Engineer: The target is a type II toxin-antitoxin system RelE/ParE family toxin from Streptacidiphilus, possibly a single domain of it: MSLPPRWTVAASEHAADTLQAVLKSGDERLYRAVLLFLRGAALELGSALAAGHRPPGLRLDDGRIALDVPREPVVVYYLADTARRELFVTDVIWLG

The starting nanobody, numbered sequentially along its chain, is: EVQLVESGGGLVQAGGSLRLSCVASGITVRQSMLAWYRQPPGNERDWVATIIAELTKYADSVKGRFTVSRDNAKNTLYLQMNSLEPEDTATYYCWDRWSKIWGQGTLVTVSS

The two are predicted to dock like this:
């Protein structure tokens, strides 16, 4: 019996730069909240796809999927990368 | 200044193939999120394909027929279009997500 494949988070340079900007602003709590949310979202994505369900979030016309980070001023856009089992974050929109 | 210049459009018969190019300046295609859109005559601009890092995504209407790729040395994005249909007739645009710059477009006409 093999363990189920684990899904992880990856990010574009653009998204990573935005997350670094949050950290450099001194808002370490928000930075960590977003990272924790994304790790959970990657597991949820993997579970949804394994069950034959659609990926979590709002699908946009350009193929991206949007996720609101609960109770935070952040929206995340991602693509599902099934070959690498990654939630690939394309953009992070930080409103603060 | 970001500029995107498409080329390779033309008249092709149904079932044929065509390769579009989008030469970029002011951005590095390797690090960019780039897309192809098309605008059929009298209609709105529709998403065709996206490439970022090693990911590609396609609209359902073109899956299996179109392939997006890039040549990082030439800083160029490509769209290989096979098994063309008259419904593929459109002006094709490349687009950079981060700069929000569009190319000028290249016309593809597929005759039956």
């Amino acid at each position: 019996m093999s363990l189920p494949p684990r899904w992880t988070v990856a990010a574009s340079e653009h998204a990573a730069d935005t997350l670094q900007a949050v950290l450099k602003s001194g808002d370490e709590r928000l930075y960590r909240a977003v990272l924790l949310f994304l790790r959970g979202a990657a597991l949820e994505l993997g579970s949804a796809l394994a069950a034959g369900h659609r990926p979590p979030g709002l699908r946009l016309d350009d193929g991206r999927i949007a996720l609101d980070v609960p109770r935070e001023p952040v929206v995340v856009y991602y693509l599902a990368d099934t070959a690498r089992r990654e939630l690939f974050v394309t953009d992070v929109i930080w409103l603060g | 200044e970001v500029q995107l210049v498409e080329s390779g459009g033309g008249l092709v018969q149904a079932g044929g193939s065509l390769r579009l190019s989008c030469v970029a300046s002011g951005i590095t295609v390797r690090q960019s999120m780039l897309a192809w859109y098309r605008q059929p005559p009298g209609n709105e601009r529709d998403w065709v394909a996206t490439i970022i890092a090693e990911l590609t995504k396609y609209a359902d209407s073109v899956k299996g027929r179109f392939t997006v790729s890039r040549d990082n040395a030439k800083n160029t994005l490509y769209l290989q279009m096979n098994s063309l249909e008259p419904e593929d007739t459109a002006t094709y645009y490349c687009w950079d997500r981060w700069s929000k710059i569009w190319g000028q477009g290249t016309l593809v006409t597929v005759s039956s």

Analyst: All structures and outcomes here are computed, not measured.

Engineer: The first mutant combines M33->S in CDR1 and L55->G in CDR2. M33 rests against the target's R64 and T90, and L55 against its L79, D81 and F88. Is binding tightened or loosened?

Analyst: Loosened, by the look of the prediction, with no reliable pose. Both substitutions remove side-chain bulk and probably sacrifice packing, though their effects can't be separated. The starting design remains the baseline.

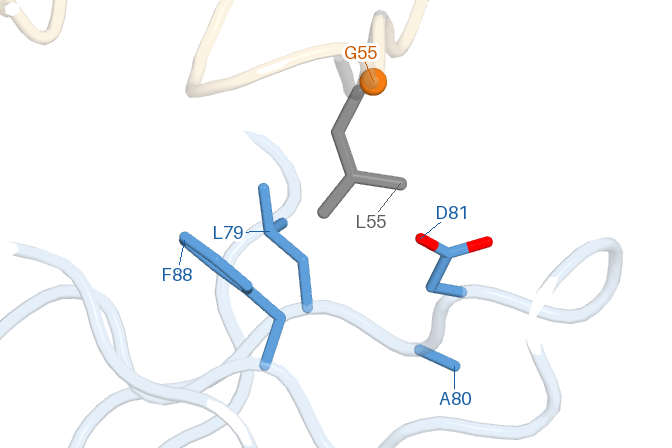
L55->G is overlaid on the baseline pose near L79, D81 and F88, with the old side chain gray, the new one orange and target residues blue. These views use one predicted model apiece and draw its polar contacts as dashes; a bond that most other predictions lack is treated as absent in the text.

Engineer: Take K57->H in CDR2 with R97->L in CDR3. K57 touches the target's L79 and hydrogen-bonds to its A80 backbone. R97 forms a salt bridge with target D91, near the like-charged R64. What would you anticipate?

Analyst: A predicted decline. The model can't place this mutant confidently, so which substitution is responsible stays open.

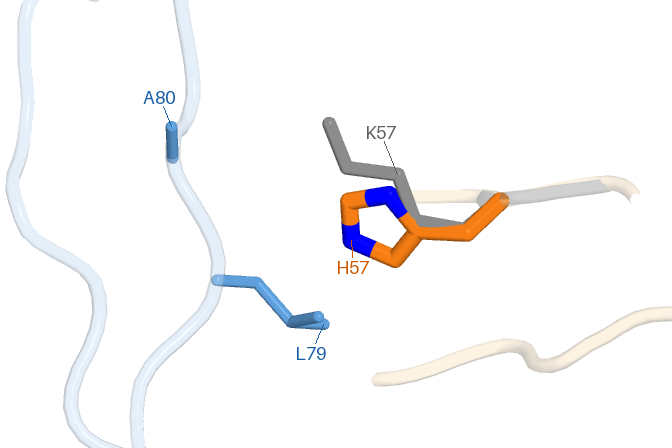
K57->H is overlaid on the baseline pose beside target L79 and A80.

Engineer: In CDR2, I52 lies against target F88, while E54 packs and pairs with target R84. What happens to binding with I52->H and E54->A?

Analyst: It likely goes down, and no dependable pose emerges. A more polar neighbor for F88 or the missing charge could contribute, but neither is tested alone.

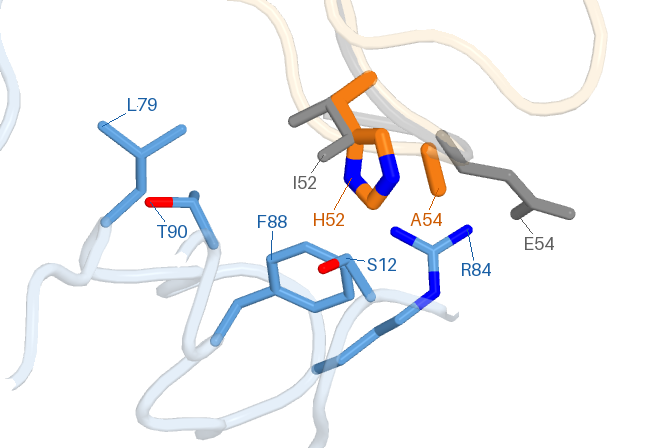
I52->H and E54->A are overlaid on the baseline pose near target S12, R84 and F88.

Engineer: Does R97->Y alone strengthen the hold, replacing the arginine between the target's D91 and R64?

Analyst: No, predicted binding gets weaker, and the placement is uncertain. Tyrosine can't reproduce the salt bridge, and its rigid ring may fit poorly here.

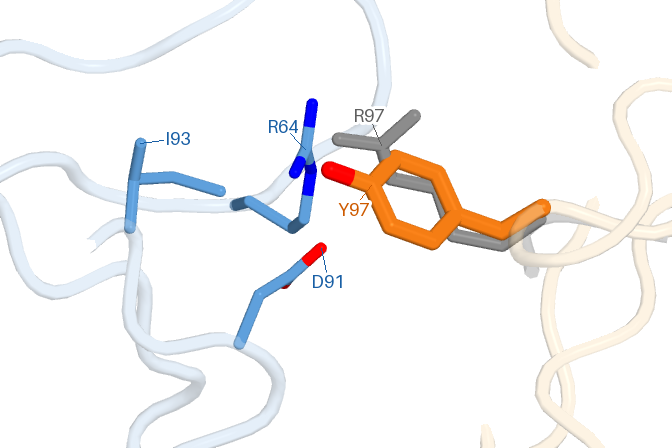
R97->Y is overlaid on the baseline pose near target R64, D91 and I93.

Engineer: With E54->D and L55->R, we change the partner of target R84 and the leucine against target L79, D81 and F88. Tightened or loosened?

Analyst: Tightened, according to the model, so this becomes the baseline. D54 keeps the bridge to R84. R55 forms salt bridges with the target's D81 and E86 and packs against F88 and R84, despite sharing the latter's charge. Binder W47 and T50 gain hydrogen bonds to the target's D62 backbone, and I52 reaches target S12, while A53 loses its packing on F88. Matching the two acids plausibly helps, although both substitutions arrive together.

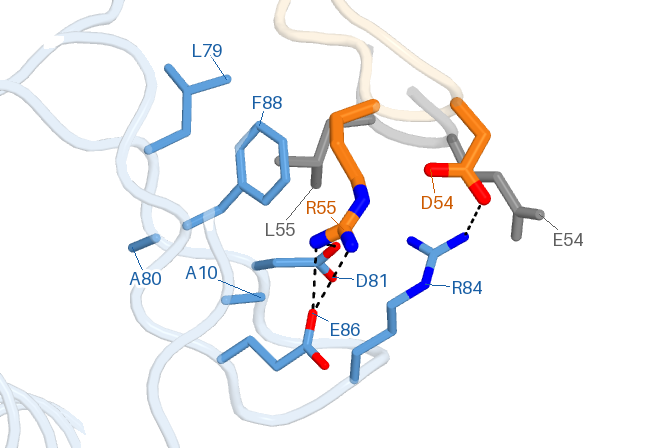
L55->R and E54->D are shown with target D81, R84, E86 and F88.

Engineer: Suppose we keep D54 and make R55->L, replacing the arginine that bridges target D81 and E86. What do you expect?

Analyst: A decline in modelled binding. Leucine returns to the target's L79, D81 and F88 without either salt bridge, and binder I52 loses target S12. This isolates position 55 and suggests that hydrophobic packing alone serves this acidic patch less well. R55 stays.

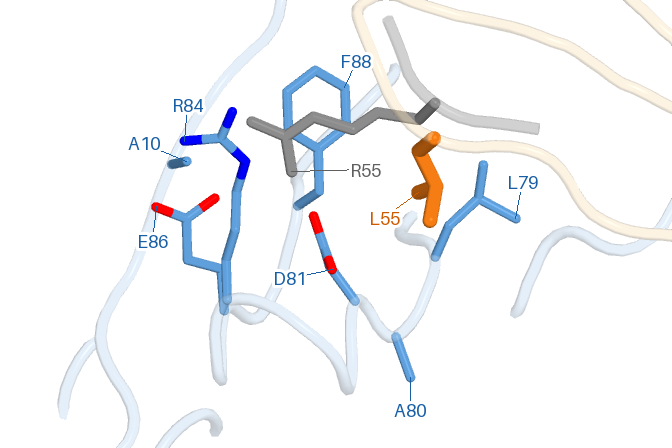
R55->L is shown with target L79, D81, E86 and F88.

Engineer: D54 pairs with target R84, and W98 in CDR3 leans on target H14. What happens with D54->W and W98->N?

Analyst: Binding likely drops sharply, with no trustworthy pose. One site gains a large ring in place of a charge and the other loses a broad packing surface. Either could be costly.

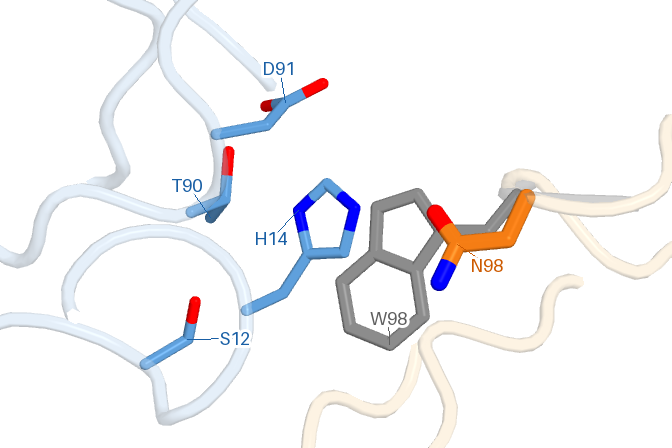
W98->N is overlaid on the baseline pose near target H14, T90 and D91.

Engineer: K57->E reverses the charge of the residue touching target L79 and hydrogen-bonding to the A80 backbone. Does it strengthen the hold?

Analyst: Yes, it strengthens predicted binding, and E57 joins the baseline. It still touches L79 but gives up the hydrogen bond, while R30 in CDR1 gains a salt bridge with target E13. A small shift of the whole binder may be involved, since the local contacts don't explain the gain.

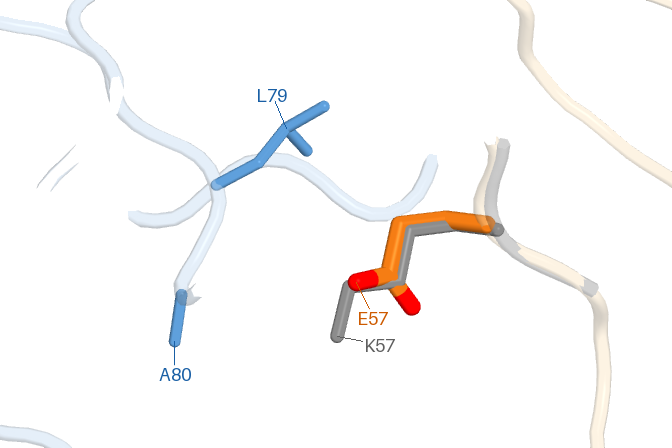
K57->E is shown beside target L79 and A80.

Engineer: Now combine R55->L with W98->D. R55 bridges target D81 and E86, and W98 lies against target H14 and D91. Is binding tightened or loosened?

Analyst: Greatly loosened, by the look of the model. L55 packs against the target's L79, D81 and F88, but D98 finds no lasting contact. Binder R30 and Q31 lose target E13, and I52 loses target S12. An acid near D91 may be a poor substitute for tryptophan, though the loss of R55 confounds that reading.

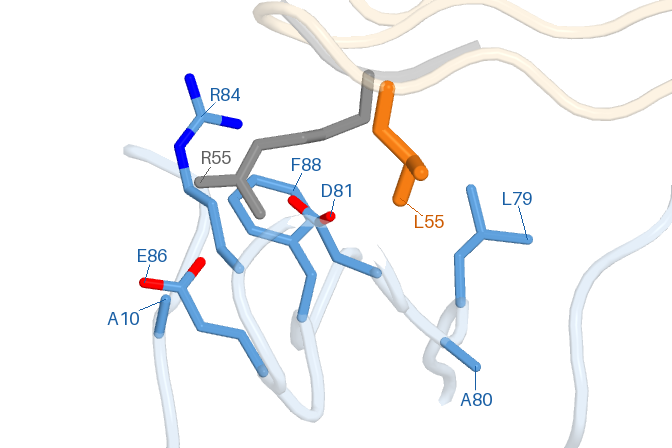
R55->L is shown among target L79, D81, E86 and F88.

Engineer: Q31 in CDR1 hydrogen-bonds to target E13, and R55 pairs with target D81 and E86. What would you anticipate from Q31->L with R55->F?

Analyst: A steep predicted decline, without a settled pose. Neither new side chain can hydrogen-bond to a carboxylate, so both sites probably lose polar partners.

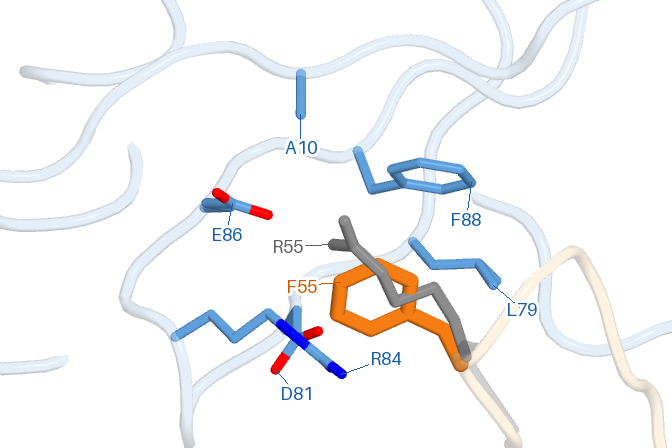
R55->F is overlaid on the baseline pose near target D81, E86 and F88.

Engineer: What happens with R55->Y and E57->D, changing the partner of those same two acids and the residue against target L79?

Analyst: Binding likely falls a long way, and the pose is unreliable. Tyrosine lacks the positive charge, and the shorter aspartate might not reach L79. Their shares can't be separated.

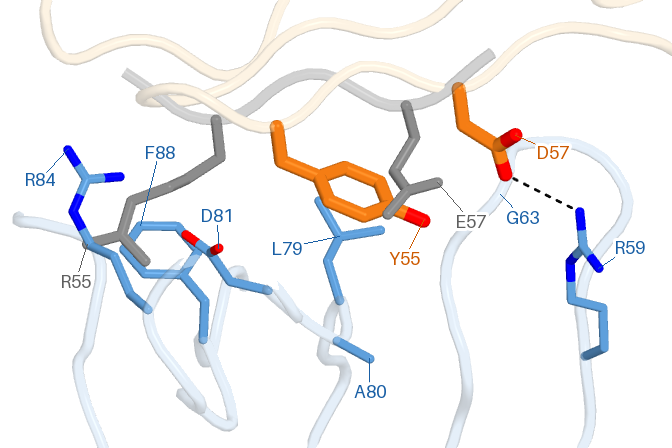
R55->Y and E57->D are shown with target L79, D81, R84 and F88.

Engineer: R55->K keeps the charge that pairs with target D81 and E86. Does it strengthen the hold?

Analyst: No, modelled binding gets weaker. Lysine makes both salt bridges and packs on the target's L79, D81 and F88, but no longer on R84. Binder D54 also ends up near the like-charged target D81. Charge alone seems insufficient, and arginine's broad, flat guanidinium group may fit better.

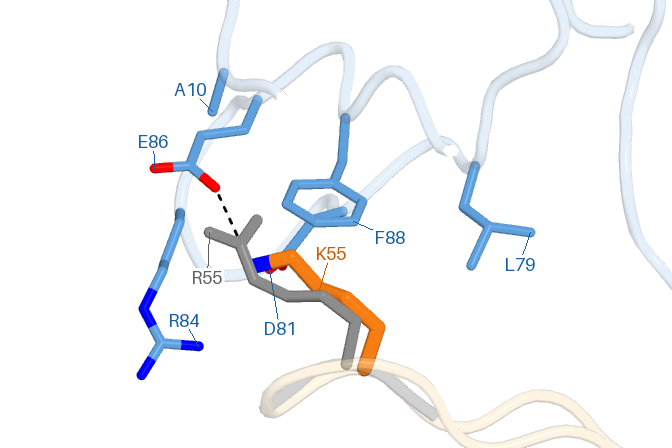
R55->K is shown with target D81, R84, E86 and F88.

Engineer: With E57 in place, R55->L alone replaces the arginine contacting the target's D81, R84, E86 and F88. Tightened or loosened?

Analyst: Much loosened, the prediction suggests, with no convincing placement. E57 apparently doesn't make up for removing the arginine.

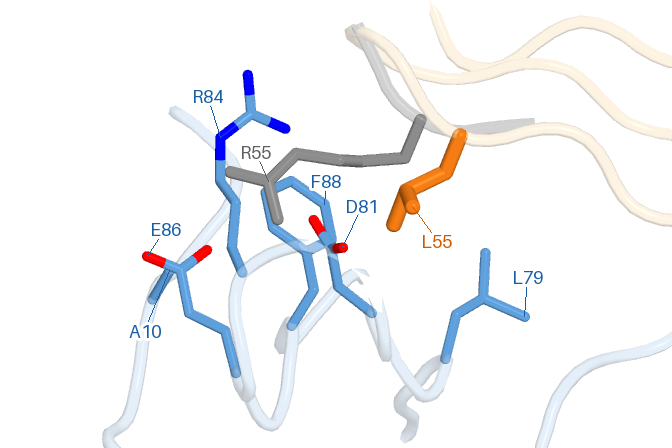
R55->L is shown near target L79, D81, E86 and F88.

Engineer: In the current baseline, R97 packs against the like-charged target R64 and no longer bridges D91. What do you expect from R97->Q?

Analyst: A predicted improvement, which is carried forward. Q97 only grazes the target's D62 and R64, so the benefit probably comes from relieving repulsion. Tyrosine removes that charge too, but it is bulkier and was tested where the arginine still had its salt bridge.

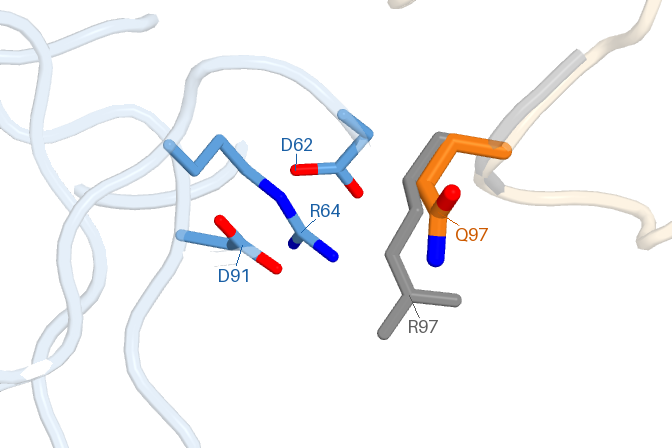
R97->Q is shown with target D62, R64 and D91.

Engineer: In CDR2, T50 hydrogen-bonds to the target's D62 backbone, and I52 touches its S12, F88 and T90. What happens with T50->F and I52->V?

Analyst: Binding likely goes down substantially. F50 presses against the target's D62, R64 and L79 but has no hydroxyl for the hydrogen bond, and V52 reaches only F88. The added ring seemingly can't offset those losses, whichever matters more.

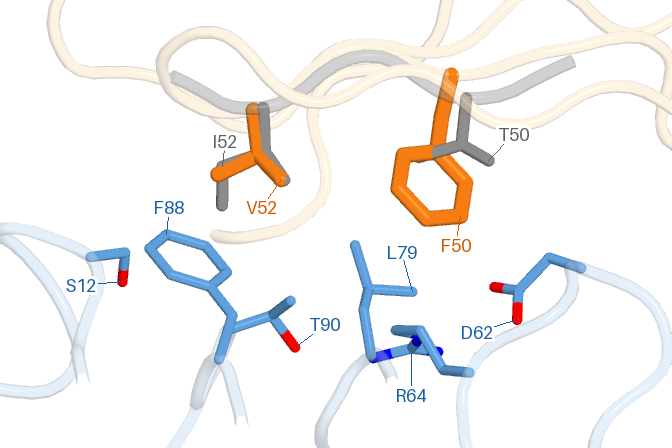
T50->F and I52->V are shown with target S12, D62, R64, L79, F88 and T90.

Engineer: Does D54->Y, replacing the salt-bridge partner of target R84, strengthen the hold?

Analyst: No, predicted binding gets far weaker, and no clear pose emerges. As with tryptophan, a large ring may be hard to accommodate at this point in the loop.

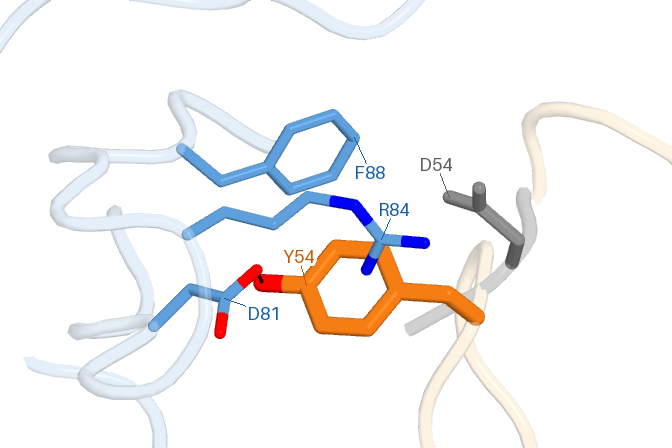
D54->Y is shown near target D81, R84 and F88.

Engineer: Consider R55->L with Q97 present. The arginine still pairs with target D81 and E86. Is binding tightened or loosened?

Analyst: Heavily loosened in the model, which can't settle on a placement. The preference for arginine appears to hold across these backgrounds.

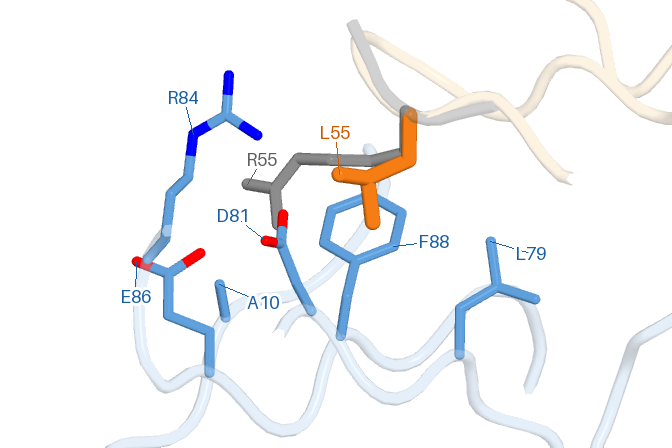
R55->L is overlaid on the baseline pose near target D81, E86 and F88.

Engineer: What would you anticipate from D54->S, putting a small polar residue in place of the acid that pairs with target R84?

Analyst: A large predicted decline. Serine hydrogen-bonds to R84 in place of the salt bridge, but binder R55 stops packing on R84 and I52 loses target S12. The cost may lie partly in how the surrounding loop sits.

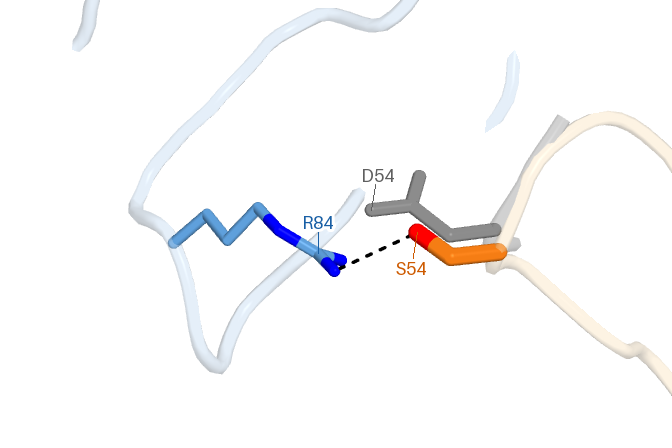
D54->S is shown beside target R84.

Engineer: A53 in CDR2 only brushes target F88, and D54 bridges target R84. What happens with A53->E and D54->G?

Analyst: Binding likely goes up, and both substitutions are kept. E53 packs against the target's S12 and F88 and hydrogen-bonds to the E13 backbone, despite E13's like charge. G54 hardly meets R84, while binder R55 adds packing on target D81. The R84 salt bridge is therefore dispensable in this combination. Glycine may permit a loop shape that serine doesn't, or E53 may compensate, but neither is tested alone.

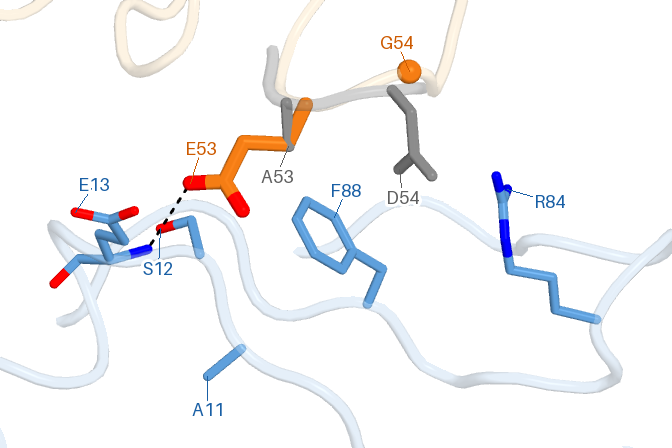
A53->E and D54->G are shown with target S12, E13, R84 and F88.

Engineer: Which design comes out best overall?

Analyst: That last mutant, carrying A53->E, E54->G, L55->R, K57->E and R97->Q relative to the start. It is predicted to bind far better than the starting design, with a confidently modelled interface. Its sequence is: EVQLVESGGGLVQAGGSLRLSCVASGITVRQSMLAWYRQPPGNERDWVATIIEGRTEYADSVKGRFTVSRDNAKNTLYLQMNSLEPEDTATYYCWDQWSKIWGQGTLVTVSS

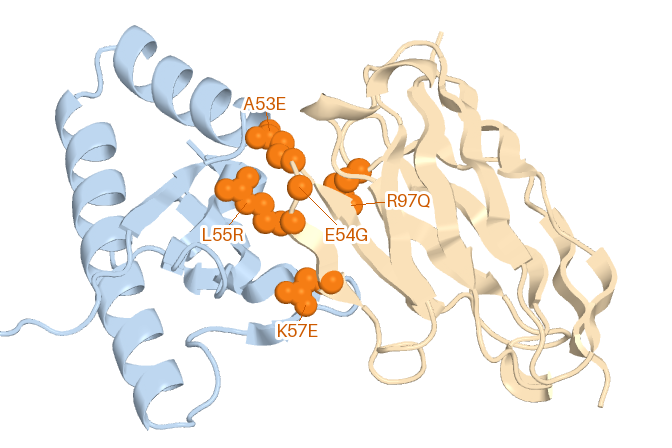
The whole final complex is shown with the target pale blue, the binder pale orange and side chains that differ from the start as orange spheres.

Engineer: What does this target want from a binder?

Analyst: The predictions most clearly favor arginine at binder position 55, pairing with target D81 and E86 while packing on F88. Even lysine falls short. Around it, they favor I52 against the target's S12, F88 and T90, glutamate at 57 beside L79, and neutral glutamine at 97 near R64. Position 54 does well as aspartate paired with target R84, and better as glycine when E53 accompanies it.

The modelled interface also uses binder W47 and T50 to hydrogen-bond to the target's D62 backbone, R30 and Q31 to engage E13, M33 to pack on R64, and W98 to cover H14 and D91. Support for these and for I52 is less direct, since each was changed only in combination or not at all.

The predictions argue against uncharged residues at 55, aromatic rings or a lone serine substitution at 54, and tyrosine at 97. More tentatively, they also discourage a bulky ring at 50 and shrinking the packing side chains at 33, 52 and 98.